The target was protein DRP10_00920 from Candidatus Aenigmatarchaeota archaeon, and the sequence used may be a single domain of it. The binder was a nanobody of 115 residues, and both chains were numbered sequentially from their first residue.

Target sequence: MMNLNLAEGRYLVKLARDSISYYLKNLVPPPAPKTKFPNLLEKRGVFCTLLTYPENKLRGCIGLIAPEKSLINATIEASCSATQDPRFFPLEESELNKIIIELTILSEMQRILVYEPRDYLKEIKIGKDGLYLKYHYNSGIFLPQVPIEQRWDVKTYLSELCLKAGLTEDSWITKPVQLYKFQAQIFSEAEPNGEVFERKLSI

Starting nanobody: EVQLVESGGGLVQTGDSLRLSCAASGSISSNSDMAWFRQAPGKQRELVARVDSDGDTDYADFAKVRFTISRDTAKQTVYLQMSSLRPEDTAVYYCAVFNAQYDYWGQGTQVTVSS

In silico complex, binder last:
């Protein structure tokens, strides 16, 4: 697993903020900048979460799970899209100094291969693993914090993932699903346009 | 599993009021937002109103004067009081419960406003 260092995380969070500012003025995403960080050219998933400051309430959250683009480009797209999260009204320029940006960077997806479906229960660790499931045109994802927040065991985690993907809850047993696990790093602003730190997931 | 069940829709006349209800079965996170969306025939689904865990609300421009969202945290229920209904309010109304990582959606309730 290739973790980003703090300098790389800071770069991405700043890129997200600059991209949002550009998007709100121009209504198109900015062009990708050149970067001195080769790890950011790799294809990786990312979620951009916008939170109100200081209230720390959800204001928007959009992610790209397994993009066909670099982490740089994925960050630009996810951050601009987060301002247009359909669960909220569009973000306005006047709000830029009243939000903080949090990026959740996904590790590379690791296919879980088992002899029989029951073995999935042994390969998945609550509090460590996010899960991504595909079957034909159906897909679903949960970040690693979700089963902790919901107090799910692994069996429930898998069943709920199937439901999120639009499948029956037992599809992880009855269908030849493609199941992947991943981990996440979280980089967050301490205040609007302020210092960026890495937030650790709790178990 | 969280399931959302809407109720209170129906056929009404212009100027009438309706109260939509949506109850969540199962446990939802205490920091979840609750919201109402609507989808008219041939249109995209649009946010009508939302209410967060502190009771703070946001409304679409068309809803600011005529609609009121509220929630009962103990019952895990969100309400939409609609007054002065117009034919353009005709739509399927969906409730949703969400946070940063997940959302749950109801199956929708039809509201039809006749002239």
């Amino acid at each position: 697993m290739m973790n980003l260092n703090l300098a790389e995380g800071r770069y991405l969070v700043k890129l997200a903020r600059d991209s949002i500012s550009y998007y709100l003025k121009n209504l198109v995403p900015p062009p990708a900048p050149k970067t001195k960080f080769p790890n950011l050219l790799e294809k990786r998933g990312v979620f951009c979460t916008l939170l109100t400051y200081p209230e720390n309430k959800l204001r928007g959250c959009i992610g790209l799970i397994a993009p066909e683009k670099s982490l740089i480009n994925a960050t630009i797209e996810a951050s601009c899209s987060a301002t247009q999260d359909p669960r909220f009204f569009p973000l306005e320029e006047s709000e830029l100094n009243k939000i903080i940006i949090e990026l959740t960077i996904l590790s590379e997806m690791q296919r879980i291969l088992v002899y029989e479906p029951r073995d999935y229960l042994k390969e998945i660790k609550i509090g460590k693993d996010g899960l991504y499931l595909k079957y034909h045109y159906n897909s679903g994802i949960f970040l690693p914090q979700v089963p902790i927040e919901q107090r799910w065991d692994v069996k429930t985690y898998l069943s709920e993932l199937c439901l999120k993907a639009g499948l029956t809850e037992d599809s992880w047993i009855t269908k030849p699903v493609q199941l992947y696990k991943f981990q996440a790093q979280i980089f967050s602003e301490a205040e609007p346009n302020g210092e960026v730190f890495e937030r650790k997931l709790s178990i | 599993e969280v399931q959302l069940v809407e109720s209170g829709g129906g056929l009404v006349q212009t100027g009438d009021s309706l109260r939509l209800s949506c109850a969540a079965s199962g446990s939802i996170s205490s920091n979840s937002d609750m919201a109402w969306f609507r989808q008219a025939p041939g249109k995209q689904r649009e946010l009508v109103a939302r209410v967060d865990s502190d009771g703070d609300t946001d409304y679409a421009d068309f809803a600011k004067v005529r609609f009121t969202i509220s929630r009962d945290t103990a019952k895990q229920t969100v309400y939409l009081q609609m007054s002065s209904l117009r034919p353009e309010d005709t739509a399927v109304y969906y409730c949703a419960v969400f946070n940063a990582q997940y959302d749950y959606w109801g199956q929708g309730t039809q509201v039809t406003v006749s002239s």

The site on the target combined exposed aromatic residues (F47, F88, F89, F142 and W152) with basic ones (K57, R87, R151 and K164), and the acidic residues E149 and E160 lay among them. In the starting model, binder residues D52, D54 and D56 of CDR2 formed salt bridges with target K57, while the framework residue L47 lay against F88 and F89. CDR3 supplied most of the remaining contacts, from F98 to Y102. All structures and all effects on binding described here were computed, and none has been tested by experiment.

The first mutant combined S27E in CDR1, D54P in CDR2 and N99S in CDR3. S27 had no steady contact with the target, D54 paired with K57, and the backbone of N99 hydrogen-bonded to R87. Assessed with all three mutations, the binder was predicted to underperform the template by a wide margin, and the template was kept. The model did not settle on a reliable placement, so no new contacts could be read. The loss of the negative charge facing K57 may have contributed, but the three mutations could not be separated.

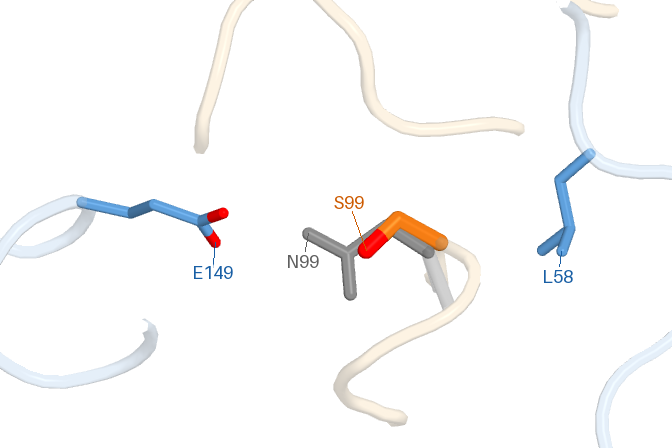
Close-up of N99S, laid onto the earlier design's pose, with the old side chain in gray, the new one in orange and target residues L58 and E149 in blue. Dashes in these pictures mark polar contacts in a single prediction; the text goes by what most predictions agree on, which may be fewer bonds.

The next mutant carried D52W alone. D52, in CDR2, both touched K57 and formed a salt bridge with it. With D52W, the binder was predicted to hold the target far less firmly, and the template stood. The pose was again unreliable. Tryptophan is bulky and uncharged, so it could not have replaced the salt bridge, which probably accounts for part of the loss.

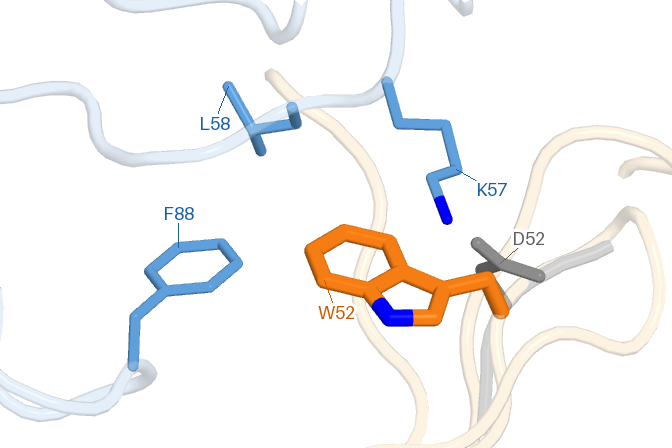
Close-up of D52W, with target residues K57, L58 and F88.

N99I then replaced the CDR3 asparagine whose backbone hydrogen-bonded to R87. Per the model, binding after N99I, relative to the template, moved downward, and the mutation was not retained. The binder shifted on the target: I99 made only slight contact with Q150, and the backbone bond to R87 was lost. The side chain of R50 gained a hydrogen bond to the backbone of R87, but E1 no longer touched L163, and D52 and D54 lost their packing against K57. Isoleucine offers nothing polar to Q150, which may be why the new position was poorer.

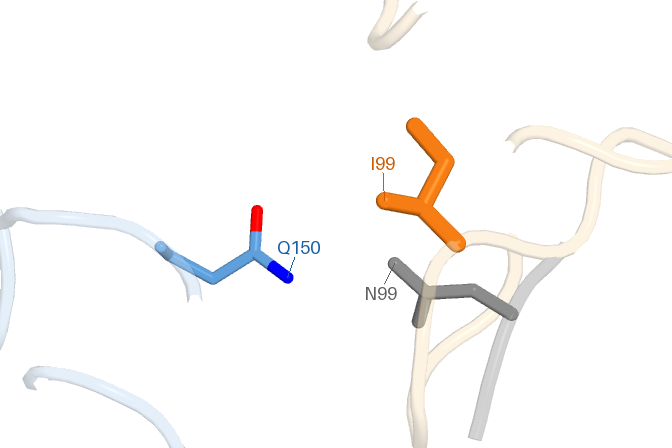
Close-up of N99I, with the old binder laid onto the new pose and target residue Q150.

S29P in CDR1 was combined with Q101F in CDR3. S29 had no steady contact, whereas Q101 lay against L143, Q145 and V146 and made a backbone hydrogen bond to K164. Assessed together, S29P + Q101F gave a binder predicted to outperform the template, and this mutant became the new template. F101 kept all the contacts of Q101, and P29 just reached Q150. A phenylalanine probably suited the nonpolar L143 and V146 better than glutamine did, although the share due to S29P was not isolated.

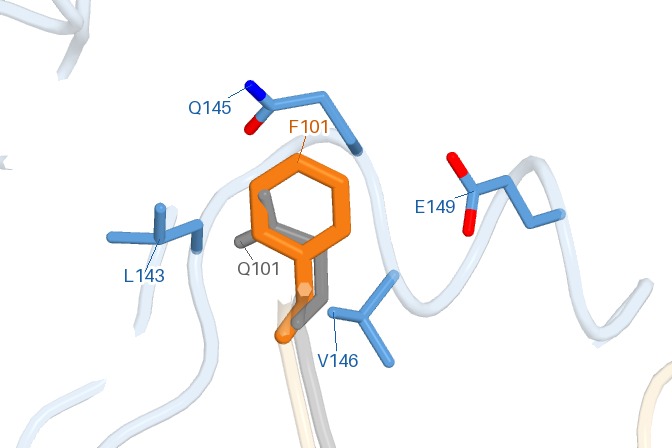
Close-up of Q101F, with target residues L143, Q145, V146 and E149.

F98Q altered the CDR3 residue that rested on R87 and F88. With F98Q, the binder was predicted to hold the target much less firmly, and the template remained as it was. No dependable pose resulted. Glutamine is polar and lacks an aromatic ring, so it was probably a poor partner for F88.

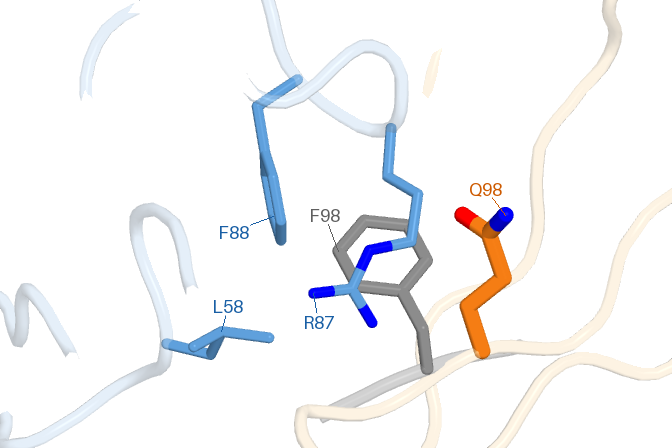
Close-up of F98Q, with target residues L58, R87 and F88.

The following mutant joined D52P, Y59Q and A100Y. D52 formed its salt bridge with K57, Y59 made marginal contact with F89, and A100 in CDR3 sat against L58 and C61. Per the model, binding after D52P + Y59Q + A100Y, relative to the template, moved sharply downward, and none of the three was carried forward. The placement was unreliable. Proline removed the charge that had faced K57, and tyrosine was much larger than the alanine it replaced; either could have been harmful.

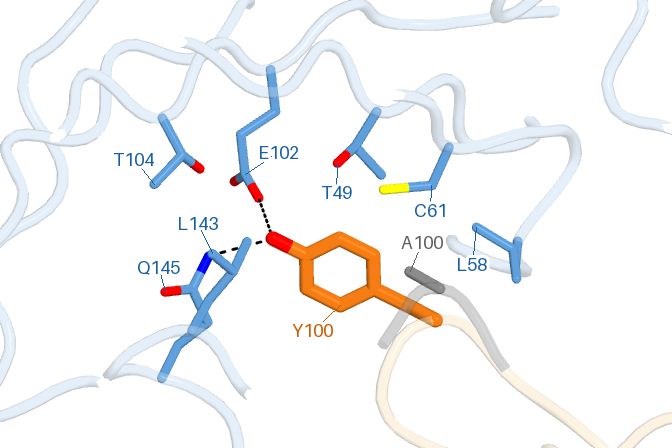
Close-up of A100Y, with target residues T49, L58, C61, E102, T104, L143 and Q145.

P29S, which restored the original serine, was paired with A100P. P29 made light contact with Q150, and A100 touched L58 and C61. Assessed with P29S + A100P, the binder was predicted to underperform the template badly, and the template was retained. Neither new residue had a steady contact with the target. Proline restricts the backbone and may have disturbed CDR3, but the effect of P29S was not separated from it.

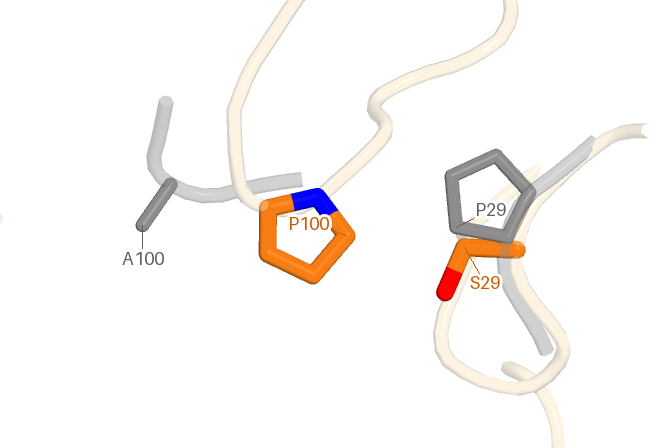
Close-up of A100P and P29S, with the old binder laid onto the new pose and no target residue close enough to be drawn.

F98I returned to the position facing R87 and F88, replacing the aromatic ring with a smaller aliphatic side chain. With F98I, the binder was predicted to hold the target more firmly, and it became the template. I98 still covered R87 and F88. Elsewhere, the backbone of A100 gained a hydrogen bond to R87, Y102 reached V146, and D103 formed a salt bridge with R87. The smaller side chain may have let the loop sit closer while keeping a nonpolar surface against F88.

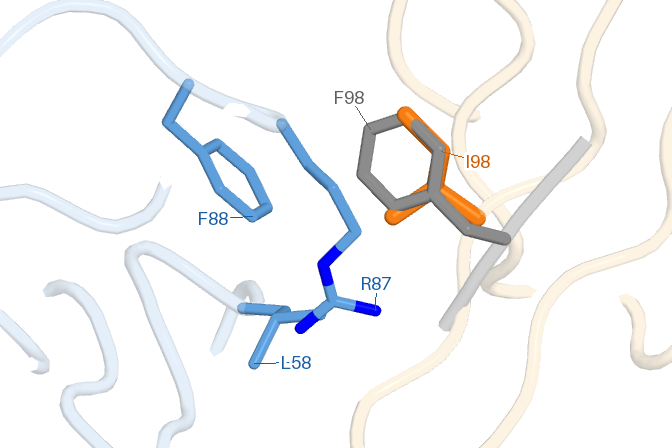
Close-up of F98I, with target residues L58, R87 and F88.

D54Y, I98L and D103L were then introduced together. D54 was paired with K57, I98 lay on R87 and F88, and D103 touched R87 and formed a salt bridge with it. Per the model, binding after these mutations, relative to the template, moved far downward, and the template was unchanged. No reliable pose was obtained. Two acidic residues facing basic partners had been removed at once, which is a plausible cause, whereas the effect of I98L alone remained unknown.

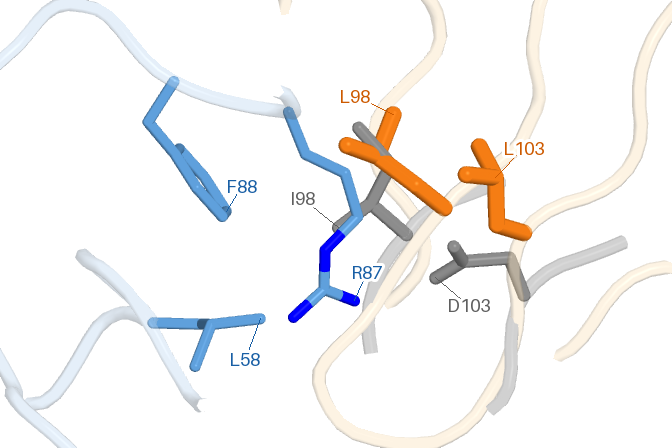
Close-up of I98L and D103L, with target residues L58, R87 and F88.

Another triple mutant carried D54Y, F101V and Y104N. D54 again paired with K57, F101 contacted F47, C61, L143 and Q145, and Y104 hydrogen-bonded to Q150. Assessed with D54Y + F101V + Y104N, the binder was predicted to fall far short of the template, which was kept. Y54 met K57 only in passing, and N104 had no steady contact. V101 turned to F142, V146, Q150 and W152, with a backbone hydrogen bond to K164, but the backbone bonds of N99 and A100 to R87 were lost, and R50 came close to the like-charged K57. Valine was probably too small to fill the place of the phenylalanine ring.

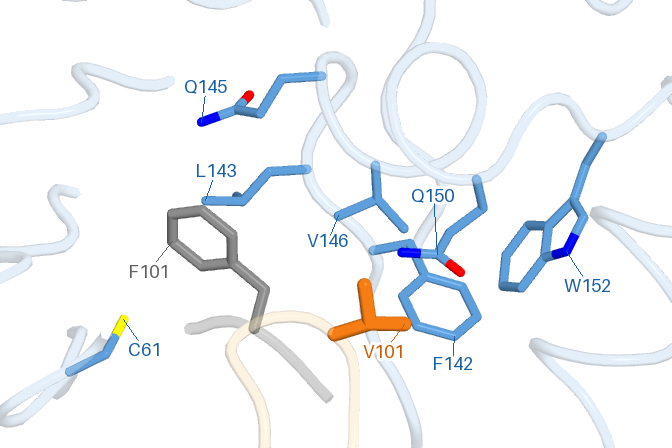
Close-up of F101V, with target residues C61, F142, L143, Q145, V146, Q150 and W152.

D103E preserved the negative charge at the CDR3 residue that touched R87 and formed a salt bridge with it. With D103E, the binder was predicted to hold the target far less firmly, and the aspartate was retained. E103 kept the salt bridge but lost the packing against R87. The longer side chain may have fitted less well, although the contacts did not explain so large a drop.

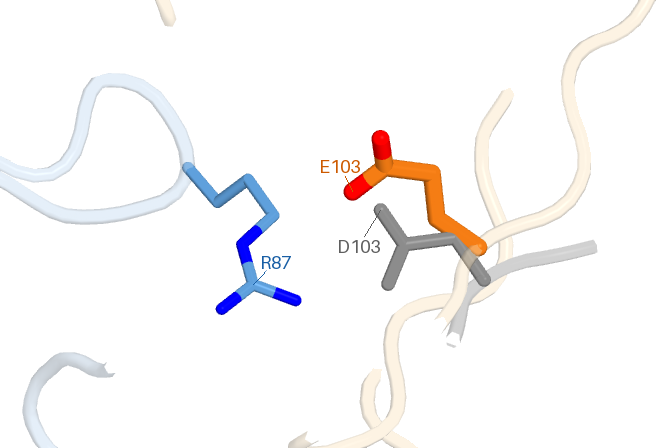
Close-up of D103E, with target residue R87.

D58E in CDR2 was combined with I98W in CDR3. D58 lay against F89, and I98 against R87 and F88. Per the model, binding after D58E + I98W, relative to the template, moved strongly downward, and neither mutation was adopted. Both new residues kept those contacts, and F101 gained E149. However, F101 lost F47, Y102 lost V146, and the backbone bond from A100 to R87 disappeared. The bulk of tryptophan may have pushed the loop out of place, but D58E was not tested alone.

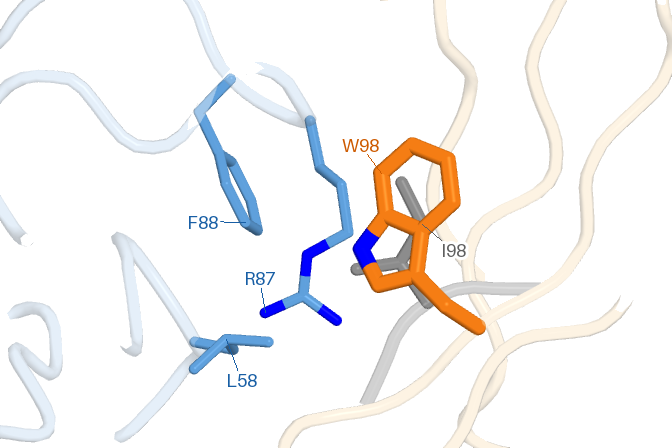
Close-up of I98W, with target residues L58, R87 and F88.

P29T, N99Y and F101Y were made together. P29 touched Q150, the backbone of N99 hydrogen-bonded to R87, and F101 contacted F47, C61, L143 and Q145. Assessed as a set, they gave a binder predicted to outperform the template, and it became the new template. T29 moved to R151, Y99 kept the backbone bond and added contact with Q150, and Y101 kept the contacts of F101 while gaining a hydrogen bond to T49. Tyrosine retains an aromatic ring and adds a polar hydroxyl, which probably suited this mixed surface, though the three contributions were not resolved.

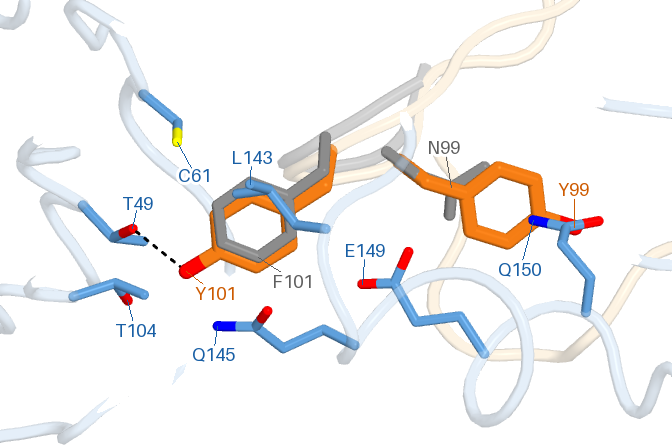
Close-up of F101Y and N99Y, with target residues T49, C61, T104, L143, Q145, E149 and Q150.

Y59S concerned a CDR2 residue at the edge of the interface, in slight contact with F89. With Y59S, the binder was predicted to hold the target about as firmly, and the template was left unchanged. S59 made the same slight contact, so the tyrosine had probably contributed little.

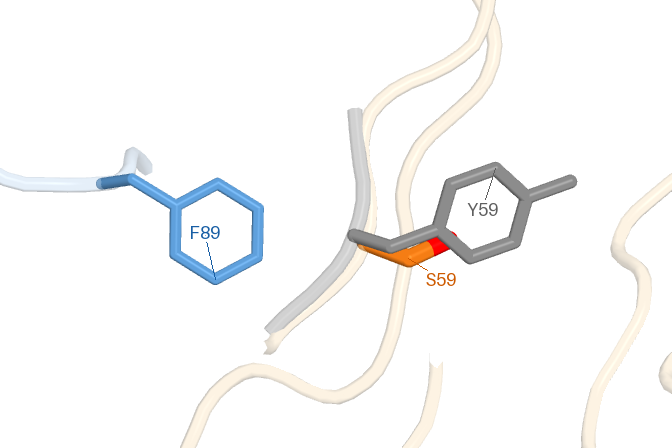
Close-up of Y59S, with target residue F89.

I98S replaced the isoleucine resting on R87 and F88. Per the model, binding after I98S, relative to the template, moved downward, and isoleucine was kept. S98 only grazed R87 and no longer reached F88, and Y102 lost V146. Serine is small and polar, and probably left the nonpolar face of F88 uncovered.

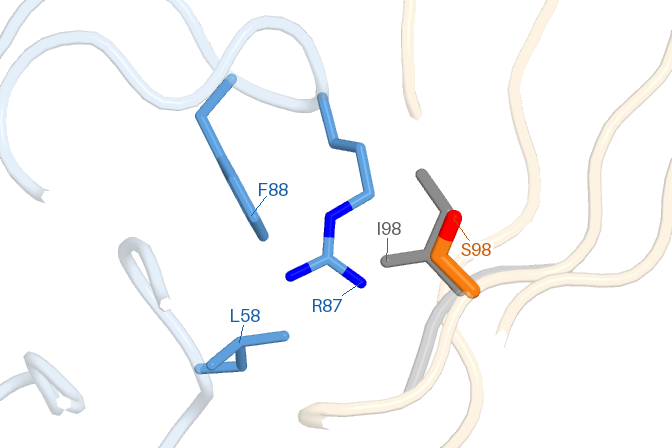
Close-up of I98S, with target residues L58, R87 and F88.

I98F, Y99N and D103A followed as a group, the first two restoring starting residues. I98 covered R87 and F88, Y99 contacted Q150 and made its backbone bond to R87, and D103 held a salt bridge with R87. Assessed with I98F + Y99N + D103A, the binder was predicted to underperform the template greatly, and the template stood. F98 still covered R87 and F88, and N99 kept the backbone bond but lost Q150. A103 had no steady contact, T29 lost R151, and Y102 lost F142 and W152. Alanine cannot replace the charge of aspartate, which was one likely cause among several.

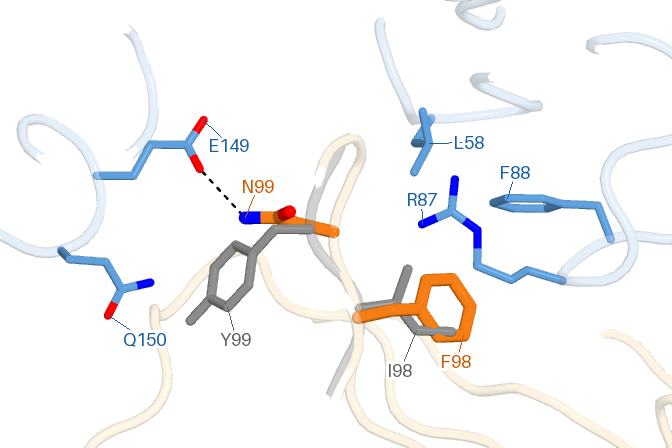
Close-up of Y99N and I98F, with target residues L58, R87, F88, E149 and Q150.

Y99L isolated the CDR3 position that touched Q150 and made a backbone hydrogen bond to R87. With Y99L, the binder was predicted to hold the target less firmly, and tyrosine was retained. L99 kept the backbone bond but lost Q150. Y101 gained V146 and Y102 a hydrogen bond to E160, while T29 lost R151, D56 its salt bridge with K57, and Y102 its contact with V146. Leucine has no polar group to offer Q150, which may explain part of the loss.

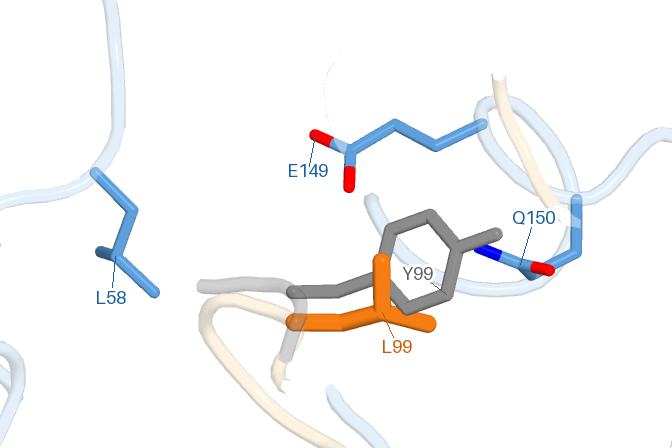
Close-up of Y99L, with target residues L58, E149 and Q150.

The last mutant combined D56I, I98K and Y102R. D56 formed a salt bridge with K57, I98 covered R87 and F88, and Y102 lay among F142, V146, Q150, W152 and K164. Per the model, binding after D56I + I98K + Y102R, relative to the template, moved far downward, and the template was final. No trustworthy pose emerged. The mutations removed a negative charge near K57 and placed positive ones near R87 and K164, so repulsion was a likely contributor.

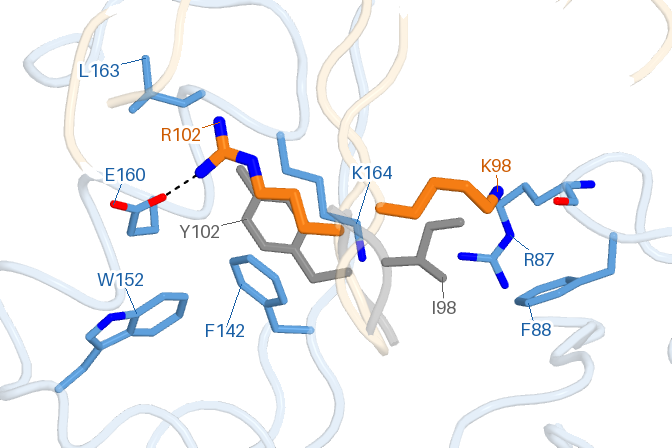
Close-up of Y102R and I98K, with target residues R87, F88, F142, W152, E160, L163 and K164.

The best design was therefore the mutant formed by P29T + N99Y + F101Y. It differed from the starting nanobody by S29T, F98I, N99Y and Q101Y, and was predicted to bind far better.

Final nanobody: EVQLVESGGGLVQTGDSLRLSCAASGSITSNSDMAWFRQAPGKQRELVARVDSDGDTDYADFAKVRFTISRDTAKQTVYLQMSSLRPEDTAVYYCAVIYAYYDYWGQGTQVTVSS

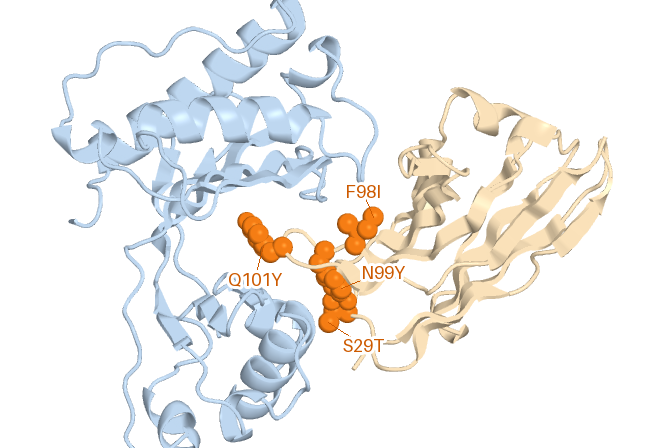
The whole final complex, with the target in pale blue, the binder in pale orange and the side chains that differ from the start as orange spheres.

Taken together, the predictions favored a binder that set acidic residues against the basic patches of this target and a largely aromatic CDR3 against its mixed surface. Near K57, aspartate was favored at position 52, where tryptophan alone was strongly unfavorable; aspartates at 54 and 56 appeared useful, but were replaced only alongside other mutations. At 103, facing R87, aspartate was favored even over glutamate. Position 98 called for a compact nonpolar residue over R87 and F88: isoleucine was preferred to phenylalanine, and glutamine and serine were both unfavorable, while leucine, tryptophan and lysine appeared only in failed combinations. Tyrosine was favored at 99, where leucine was poorer, and isoleucine had also been poorer than the original asparagine. An aromatic residue seemed best at 101, and tyrosine at 102 and 104, although these preferences rested on combined mutations. Alanine at 100 was best left alone, with the same reservation, and position 59 tolerated change. The predictions advised most clearly against losing acidic groups near K57 and R87, and against polar side chains over F88.